Antibody Fv variants against Bombyx mori TDRD12

Target, from the putative ATP-dependent RNA helicase TDRD12: LSKPKICWSQNKNTVKLKILIAGIEDYKLKIEDRAVAFSANHCDVEYGFKLELYGVVDVNKSRHSNKGQYVLVTMTKLMCRNWLALT

Starting antibody Fv: VH: QVQLVQSGAEVKKPGASVKVSCKAFGYTFTGHFMHWVRQAPGQGLEWVGWINPNEGFTNYAQKFQGRVTMTRDTSISTAYMELSRLRSDDTAVYYCARWDKKWDEGAFDVWGQGTMVTVSS VL: DIQMTQSPSSVSASVGDRVTIACRASQDISSYLNWYQQRPGKAPQLLIYASSSLQSGVPSRFSGSGSGTDFTLTINSLQPEDFATYYCQQNMHMPYTFGGGTKLEIK

The predicted pose of the binder on its target:
Amino acid sequence: LSKPKICWSQNKNTVKLKILIAGIEDYKLKIEDRAVAFSANHCDVEYGFKLELYGVVDVNKSRHSNKGQYVLVTMTKLMCRNWLALT
Amino acid sequence: QVQLVQSGAEVKKPGASVKVSCKAFGYTFTGHFMHWVRQAPGQGLEWVGWINPNEGFTNYAQKFQGRVTMTRDTSISTAYMELSRLRSDDTAVYYCARWDKKWDEGAFDVWGQGTMVTVSS
Amino acid sequence: DIQMTQSPSSVSASVGDRVTIACRASQDISSYLNWYQQRPGKAPQLLIYASSSLQSGVPSRFSGSGSGTDFTLTINSLQPEDFATYYCQQNMHMPYTFGGGTKLEIK
Repeated sequence: LSKPKICWSQNKNTVKLKILIAGIEDYKLKIEDRAVAFSANHCDVEYGFKLELYGVVDVNKSRHSNKGQYVLVTMTKLMCRNWLALT
Repeated sequence: QVQLVQSGAEVKKPGASVKVSCKAFGYTFTGHFMHWVRQAPGQGLEWVGWINPNEGFTNYAQKFQGRVTMTRDTSISTAYMELSRLRSDDTAVYYCARWDKKWDEGAFDVWGQGTMVTVSS
Repeated sequence: DIQMTQSPSSVSASVGDRVTIACRASQDISSYLNWYQQRPGKAPQLLIYASSSLQSGVPSRFSGSGSGTDFTLTINSLQPEDFATYYCQQNMHMPYTFGGGTKLEIK
């Protein structure tokens, strides 16, 4: 199971995660209170990971999209404060 | 100075193929995805696809799948778009456009001058 | 695919006027919307990205607003060089899609 490169950024209200796989057609992404899980098949390679998040997110206000060059995950923090790390 | 320079106008018959080039200047060619967008005379803009010039991976709009091929030559910082089995409704100006490397707020920040492709019998 | 609908399709205005152009997305695109200007015979040029952020070198008379599905480009105090066609474009979901354009003509 291949682990794609990721990067992230934040402000007080949100955490954004980029999953750096370009040209992906289908993927599965699950956002939980303290975790995010990703899986996909792309060019006959199986990709996946699960991250245990530093803080708690509001699942109902969190979203994800295929931006072409990456998959973007935007998670709304439950507590409006900066995290010290992603995990 | 960042610039994209495209090959000259082409006149083709239906059923033929055309290959348009786009040479990049003033930036690291492999650091940005290159997109192709077309515009039929008097019409709006239509996305054709992109190429990742570093790895050569491509993604095409569904209507062009099977007829378009995008390639690049990194040694001369040049992207190519080839469209086959041309028909009259492929008559358009074809643009290459660089995707800006903003964190999540990307846009087409640099465009080539366009290449007119006319398909007529 | 996300459909982008622009209105009006054309507008006539005079130098010095304020003009507002609308763009509606068929589904929520947050603030992932760009505006381009295309002068006759020229390639498009980026004006605004992320709904409201002005591209470097673009005059401050251009402004953008909106989020979700409804977006607006406003041009204050039109200048002769502003008579062009304007396109919105979403970049939240592939494939990226453009609005049909709004042609701004001199009255």

The site comprised target strands bearing C7–S9, K16, K18, R63–N66 and L72, together with loop residues A22, G23 and K67–Y70. In the starting model, heavy-chain F33 and W50 lay against target A22, while CDR-H3 covered the strands around target K16. CDR-L3 ran along target S65–G68, and light-chain D28 formed a salt bridge with target R63. Numbering is sequential along each chain rather than following an antibody convention. All structures and outcomes were computed, and none was measured in the laboratory. Each step was compared with the parent sequence, meaning the best design up to that point.

1. Heavy-chain F33L was predicted to diminish binding. In CDR-H1, the phenylalanine ring had rested against target A22 and Q69, bridging neighbouring loops. With leucine, the model could not place the antibody reliably, suggesting that a smaller aliphatic side chain was a poor substitute for the flat ring. The parent sequence was retained.

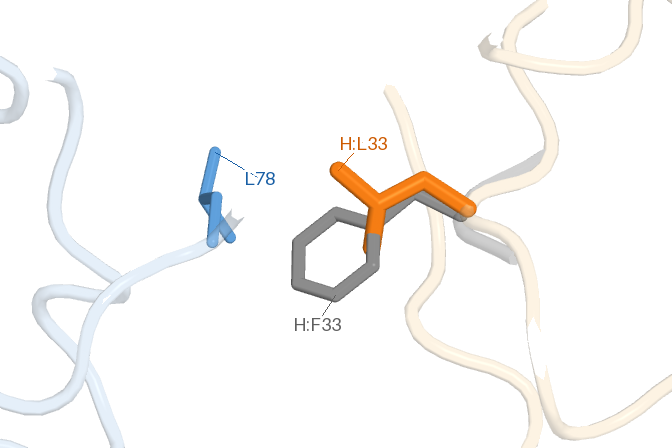
Heavy-chain F33L near target L78, with the previous antibody overlaid on the new pose, the old side chain in gray, the new one in orange and the target residue in blue. Each close-up shows one of several predicted models, with close polar atoms joined by dashes; only those that persist from model to model count as bonds in the text.

2. Light-chain M94T came out behind in the prediction. This CDR-L3 methionine had touched target G68 while its backbone hydrogen-bonded to that of target N66. The variant had no well-defined binding mode and was dropped. Threonine is shorter, more polar and β-branched, so it may have covered the target loop less well.

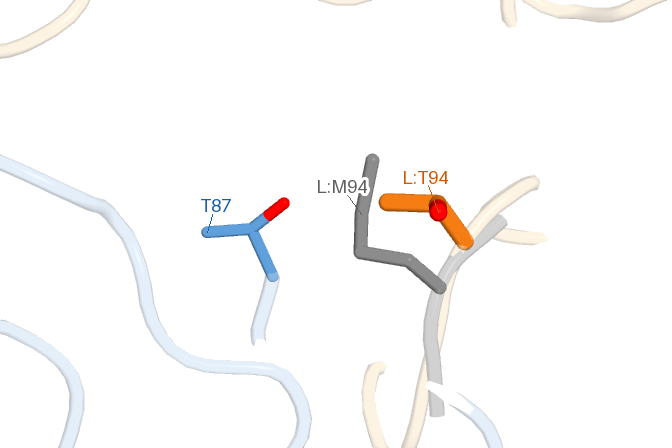
Light-chain M94T near target T87, with the previous antibody overlaid on the new pose.

3. Light-chain M94F was predicted to boost binding greatly. Phenylalanine preserved the backbone hydrogen bond to target N66 and extended the packing from G68 alone to N66, K67 and G68, although light-chain M92 stopped packing against target S65. Glycine leaves the backbone exposed, and a broad ring probably suited that flat surface. This variant became the parent sequence.

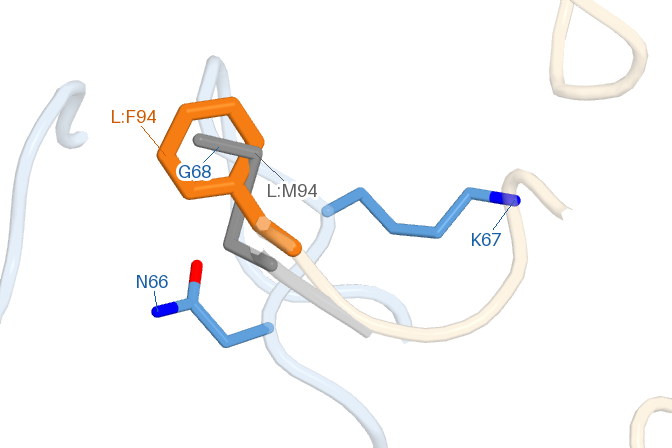
Light-chain M94F with target N66, K67 and G68.

4. Heavy-chain F33I/W103I was far less likely to bind, by the model. W103 in CDR-H3 had lain across target W8, S9, K16 and K18, with backbone hydrogen bonds to K18 and Y70, while heavy-chain F33 had met target A22 and Q69. The variant's placement was uncertain, and it was discarded. Lost aromatic surface was a plausible cause, but the effects of the two mutations could not be separated.

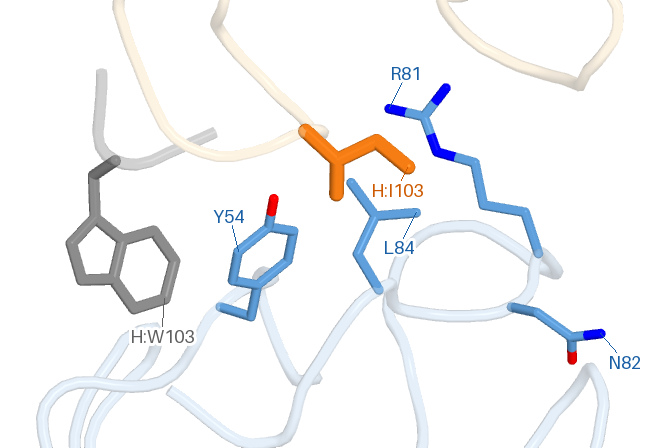
Heavy-chain W103I near target Y54, R81, N82 and L84, with the previous antibody overlaid on the new pose.

5. With light-chain H93Y, the antibody was predicted to bind much more weakly. The CDR-L3 histidine had only grazed target S65 and N66, yet its replacement left no dependable pose. Those slight contacts did not explain so large an effect, and histidine was kept.

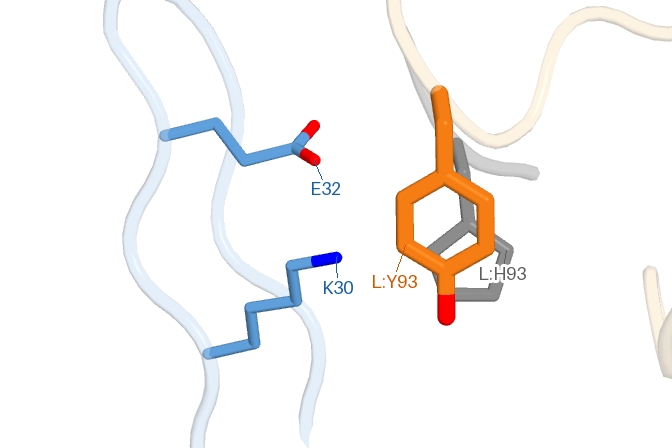
Light-chain H93Y near target K30 and E32, with the previous antibody overlaid on the new pose.

6. Light-chain F94L came out far behind in the prediction. Phenylalanine had covered target N66–G68, whereas the leucine variant could not be positioned with confidence. Hydrophobicity alone therefore seemed insufficient: leucine offers neither the flat face of phenylalanine nor the flexible reach of methionine. F94 stayed in the parent sequence.

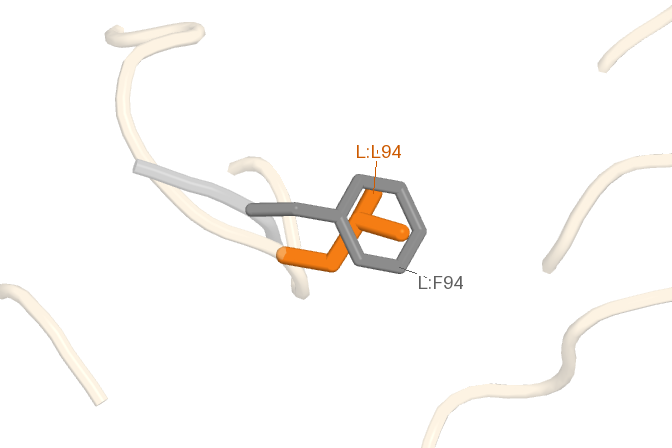
Light-chain F94L, with the previous antibody overlaid on the new pose.

7. Heavy-chain F33W/K101I was predicted to bind more tightly. W33 kept the contacts with target A22 and Q69 using a larger ring. In CDR-H3, K101 had only brushed target Q69, and I101 lightly touched target K18, Q69 and Y70. Heavy-chain W50 exchanged its contact with target G23 for G68 and Q69, and light-chain N91 gained a hydrogen bond to target K67. Fuller packing or the removal of a positive charge near target lysines could have helped, but neither mutation was tested alone. Both were carried forward.

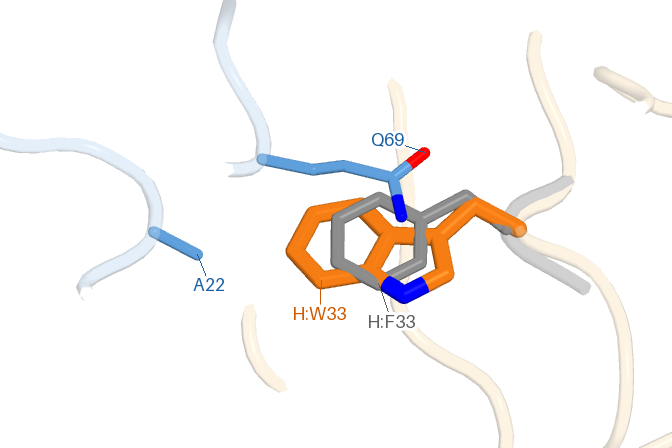
Heavy-chain F33W with target A22 and Q69.

8. Light-chain Y32H was predicted to diminish binding sharply. In the parent sequence, this CDR-L1 tyrosine made only glancing contact with target K16, K67 and L72, and the histidine variant gave an uncertain complex. The larger ring may have helped enclose the lysine side chains, although the contacts did not account for the size of the loss. Tyrosine was retained.

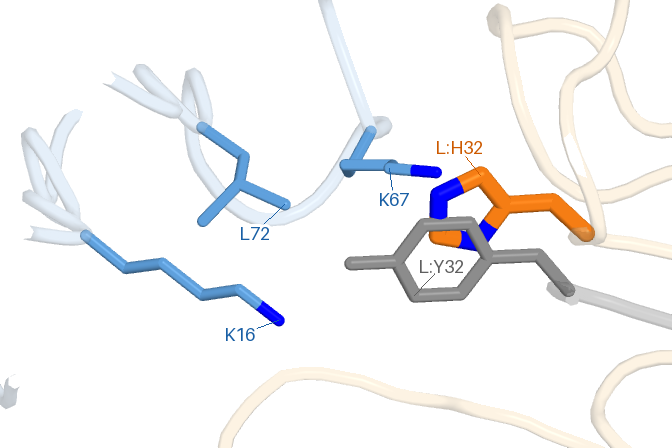
Light-chain Y32H with target K16, K67 and L72.

9. Heavy-chain W33F/D104S made the antibody far less likely to bind, by the model. D104 in CDR-H3 had formed a salt bridge with target K16, made a backbone hydrogen bond to K67 and leaned against L72. Heavy-chain W33 had covered target A22 and Q69. No reliable pose emerged, and the pair was rejected. Because earlier parent sequences had tolerated F33, the lost negative charge was the likelier cause, though this step did not isolate it.

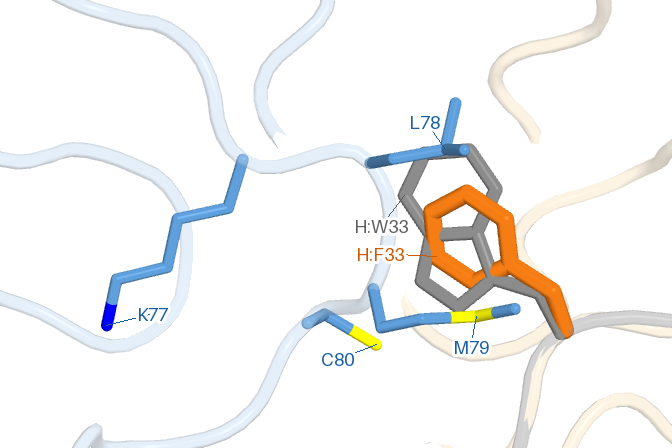
Heavy-chain W33F near target K77, L78, M79 and C80, with the previous antibody overlaid on the new pose.

10. Heavy-chain D104V fell far behind in the prediction. Valine could not reproduce the aspartate's salt bridge to target K16, and the model no longer settled on a trustworthy arrangement. Despite the nearby target L72, the position appeared to need charge pairing more than added hydrophobicity. The parent sequence was unchanged.

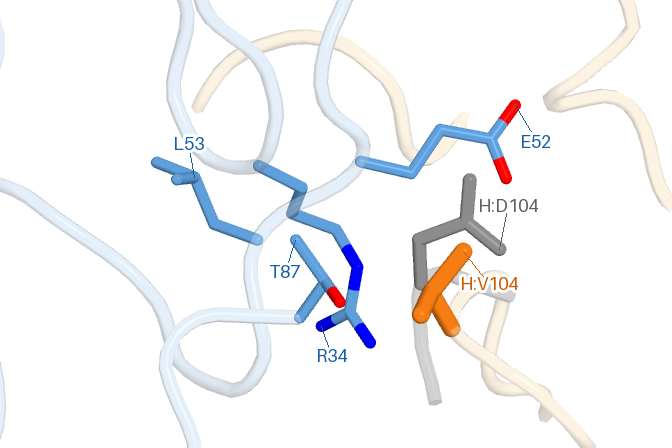
Heavy-chain D104V near target R34, E52, L53 and T87, with the previous antibody overlaid on the new pose.

11. The combination heavy-chain W33F/light-chain F94L was predicted to bind much more weakly. It reduced the ring that had met target A22 and Q69 and removed the one over target N66 and G68, leaving the pose in doubt. The large loss from F94L alone in step 6 suggested that this mutation could have been sufficient. Neither mutation was kept.

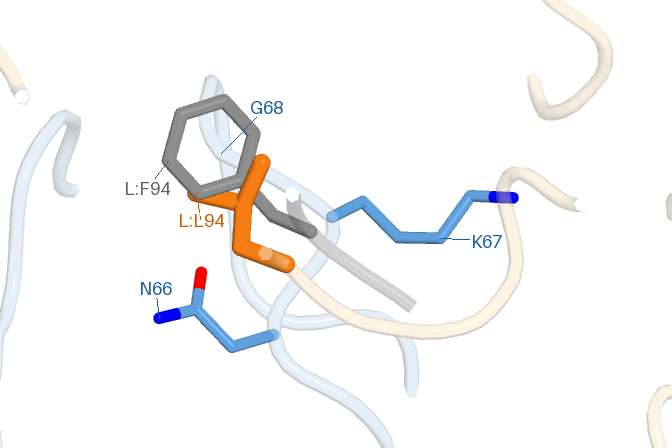
Light-chain F94L with target N66, K67 and G68.

12. Light-chain M92W came out ahead in the prediction. The CDR-L3 methionine had contributed only a backbone hydrogen bond to target S65. Tryptophan kept that bond and also lay along target R63, H64 and S65. Nearby, light-chain D28 gained packing and a backbone hydrogen bond with target R63, and light-chain H93 gained a hydrogen bond to target S65. The broad indole probably helped seat the light-chain loops against this strand. W92 entered the parent sequence.

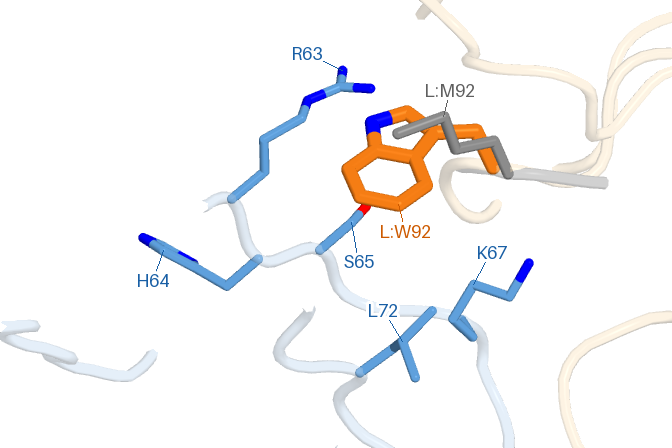
Light-chain M92W with target R63, H64, S65, K67 and L72.

13. Heavy-chain D104F was predicted to diminish binding severely. Aspartate had nestled against target K16 and L72, pairing with the K16 charge and making backbone hydrogen bonds to target K67 and Y70. The phenylalanine variant lacked a credible pose and was set aside. As with serine and valine, the carboxylate was gone, which supported the inference that the salt bridge mattered.

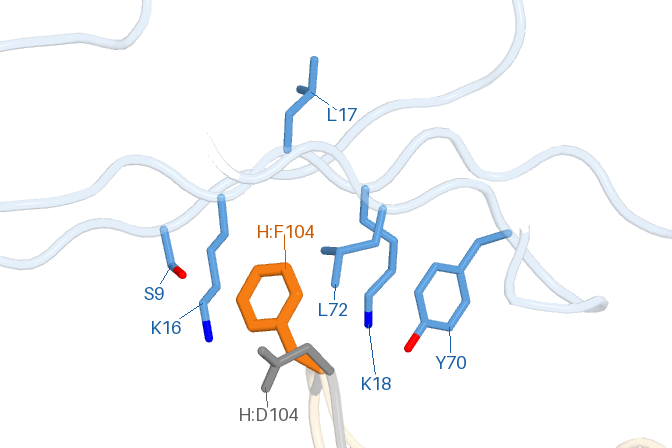
Heavy-chain D104F with target S9, K16, L17, K18, Y70 and L72.

14. Light-chain F94D left the antibody far less likely to bind, by the model. The ring over target N66 and G68 gave way to a short, charged side chain, and the complex could not be modelled with confidence. Aspartate presumably supplied too little nonpolar surface and was costly to bury against the loop. The mutation was not adopted.

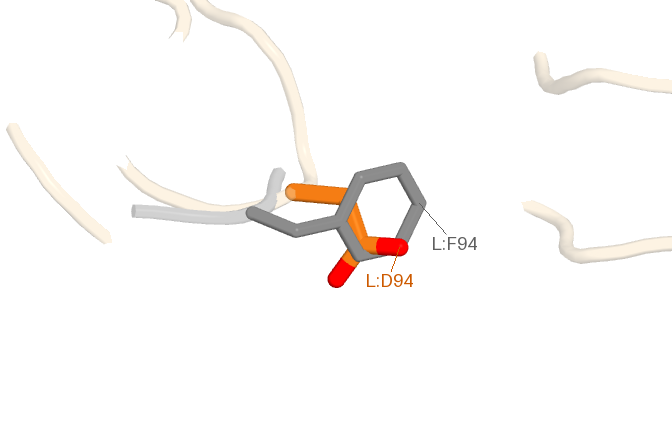
Light-chain F94D, with the previous antibody overlaid on the new pose.

The best design of the series came from step 12 and carried heavy-chain F33W/K101I and light-chain M92W/M94F. It was predicted to bind far more tightly than the starting antibody, and its interface was modelled with confidence.

Final sequence: VH: QVQLVQSGAEVKKPGASVKVSCKAFGYTFTGHWMHWVRQAPGQGLEWVGWINPNEGFTNYAQKFQGRVTMTRDTSISTAYMELSRLRSDDTAVYYCARWDIKWDEGAFDVWGQGTMVTVSS VL: DIQMTQSPSSVSASVGDRVTIACRASQDISSYLNWYQQRPGKAPQLLIYASSSLQSGVPSRFSGSGSGTDFTLTINSLQPEDFATYYCQQNWHFPYTFGGGTKLEIK

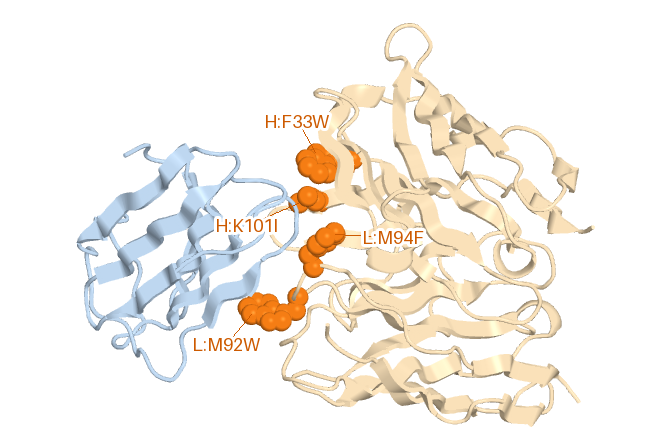
The final complex, with the target in pale blue, the antibody in pale orange and the side chains that differ from the start as orange spheres.

Overall, the predictions favored broad aromatic side chains over the target's strands and loops: phenylalanine at light-chain 94 over target N66 and G68, and tryptophan at light-chain 92 along target R63–S65. They also favored an aromatic residue at heavy-chain 33 against target A22 and Q69, with tryptophan ranking best when paired with heavy-chain I101. Heavy-chain W103 spanned target C7–S9, K16 and K18, although it was never changed alone.

Among polar contacts, the predictions favored aspartate at heavy-chain 104, facing target K16. The best model also had light-chain D28 paired with target R63, light-chain N91 and Y96 hydrogen-bonded to target K67, and light-chain H93 to target S65. They disfavored uncharged replacements at heavy-chain 104, aliphatic residues at heavy-chain 33, and threonine, leucine or aspartate at light-chain 94. Light-chain Y32H and H93Y were also strongly disfavored, so sparse contact in a model did not mean that a position could be changed freely.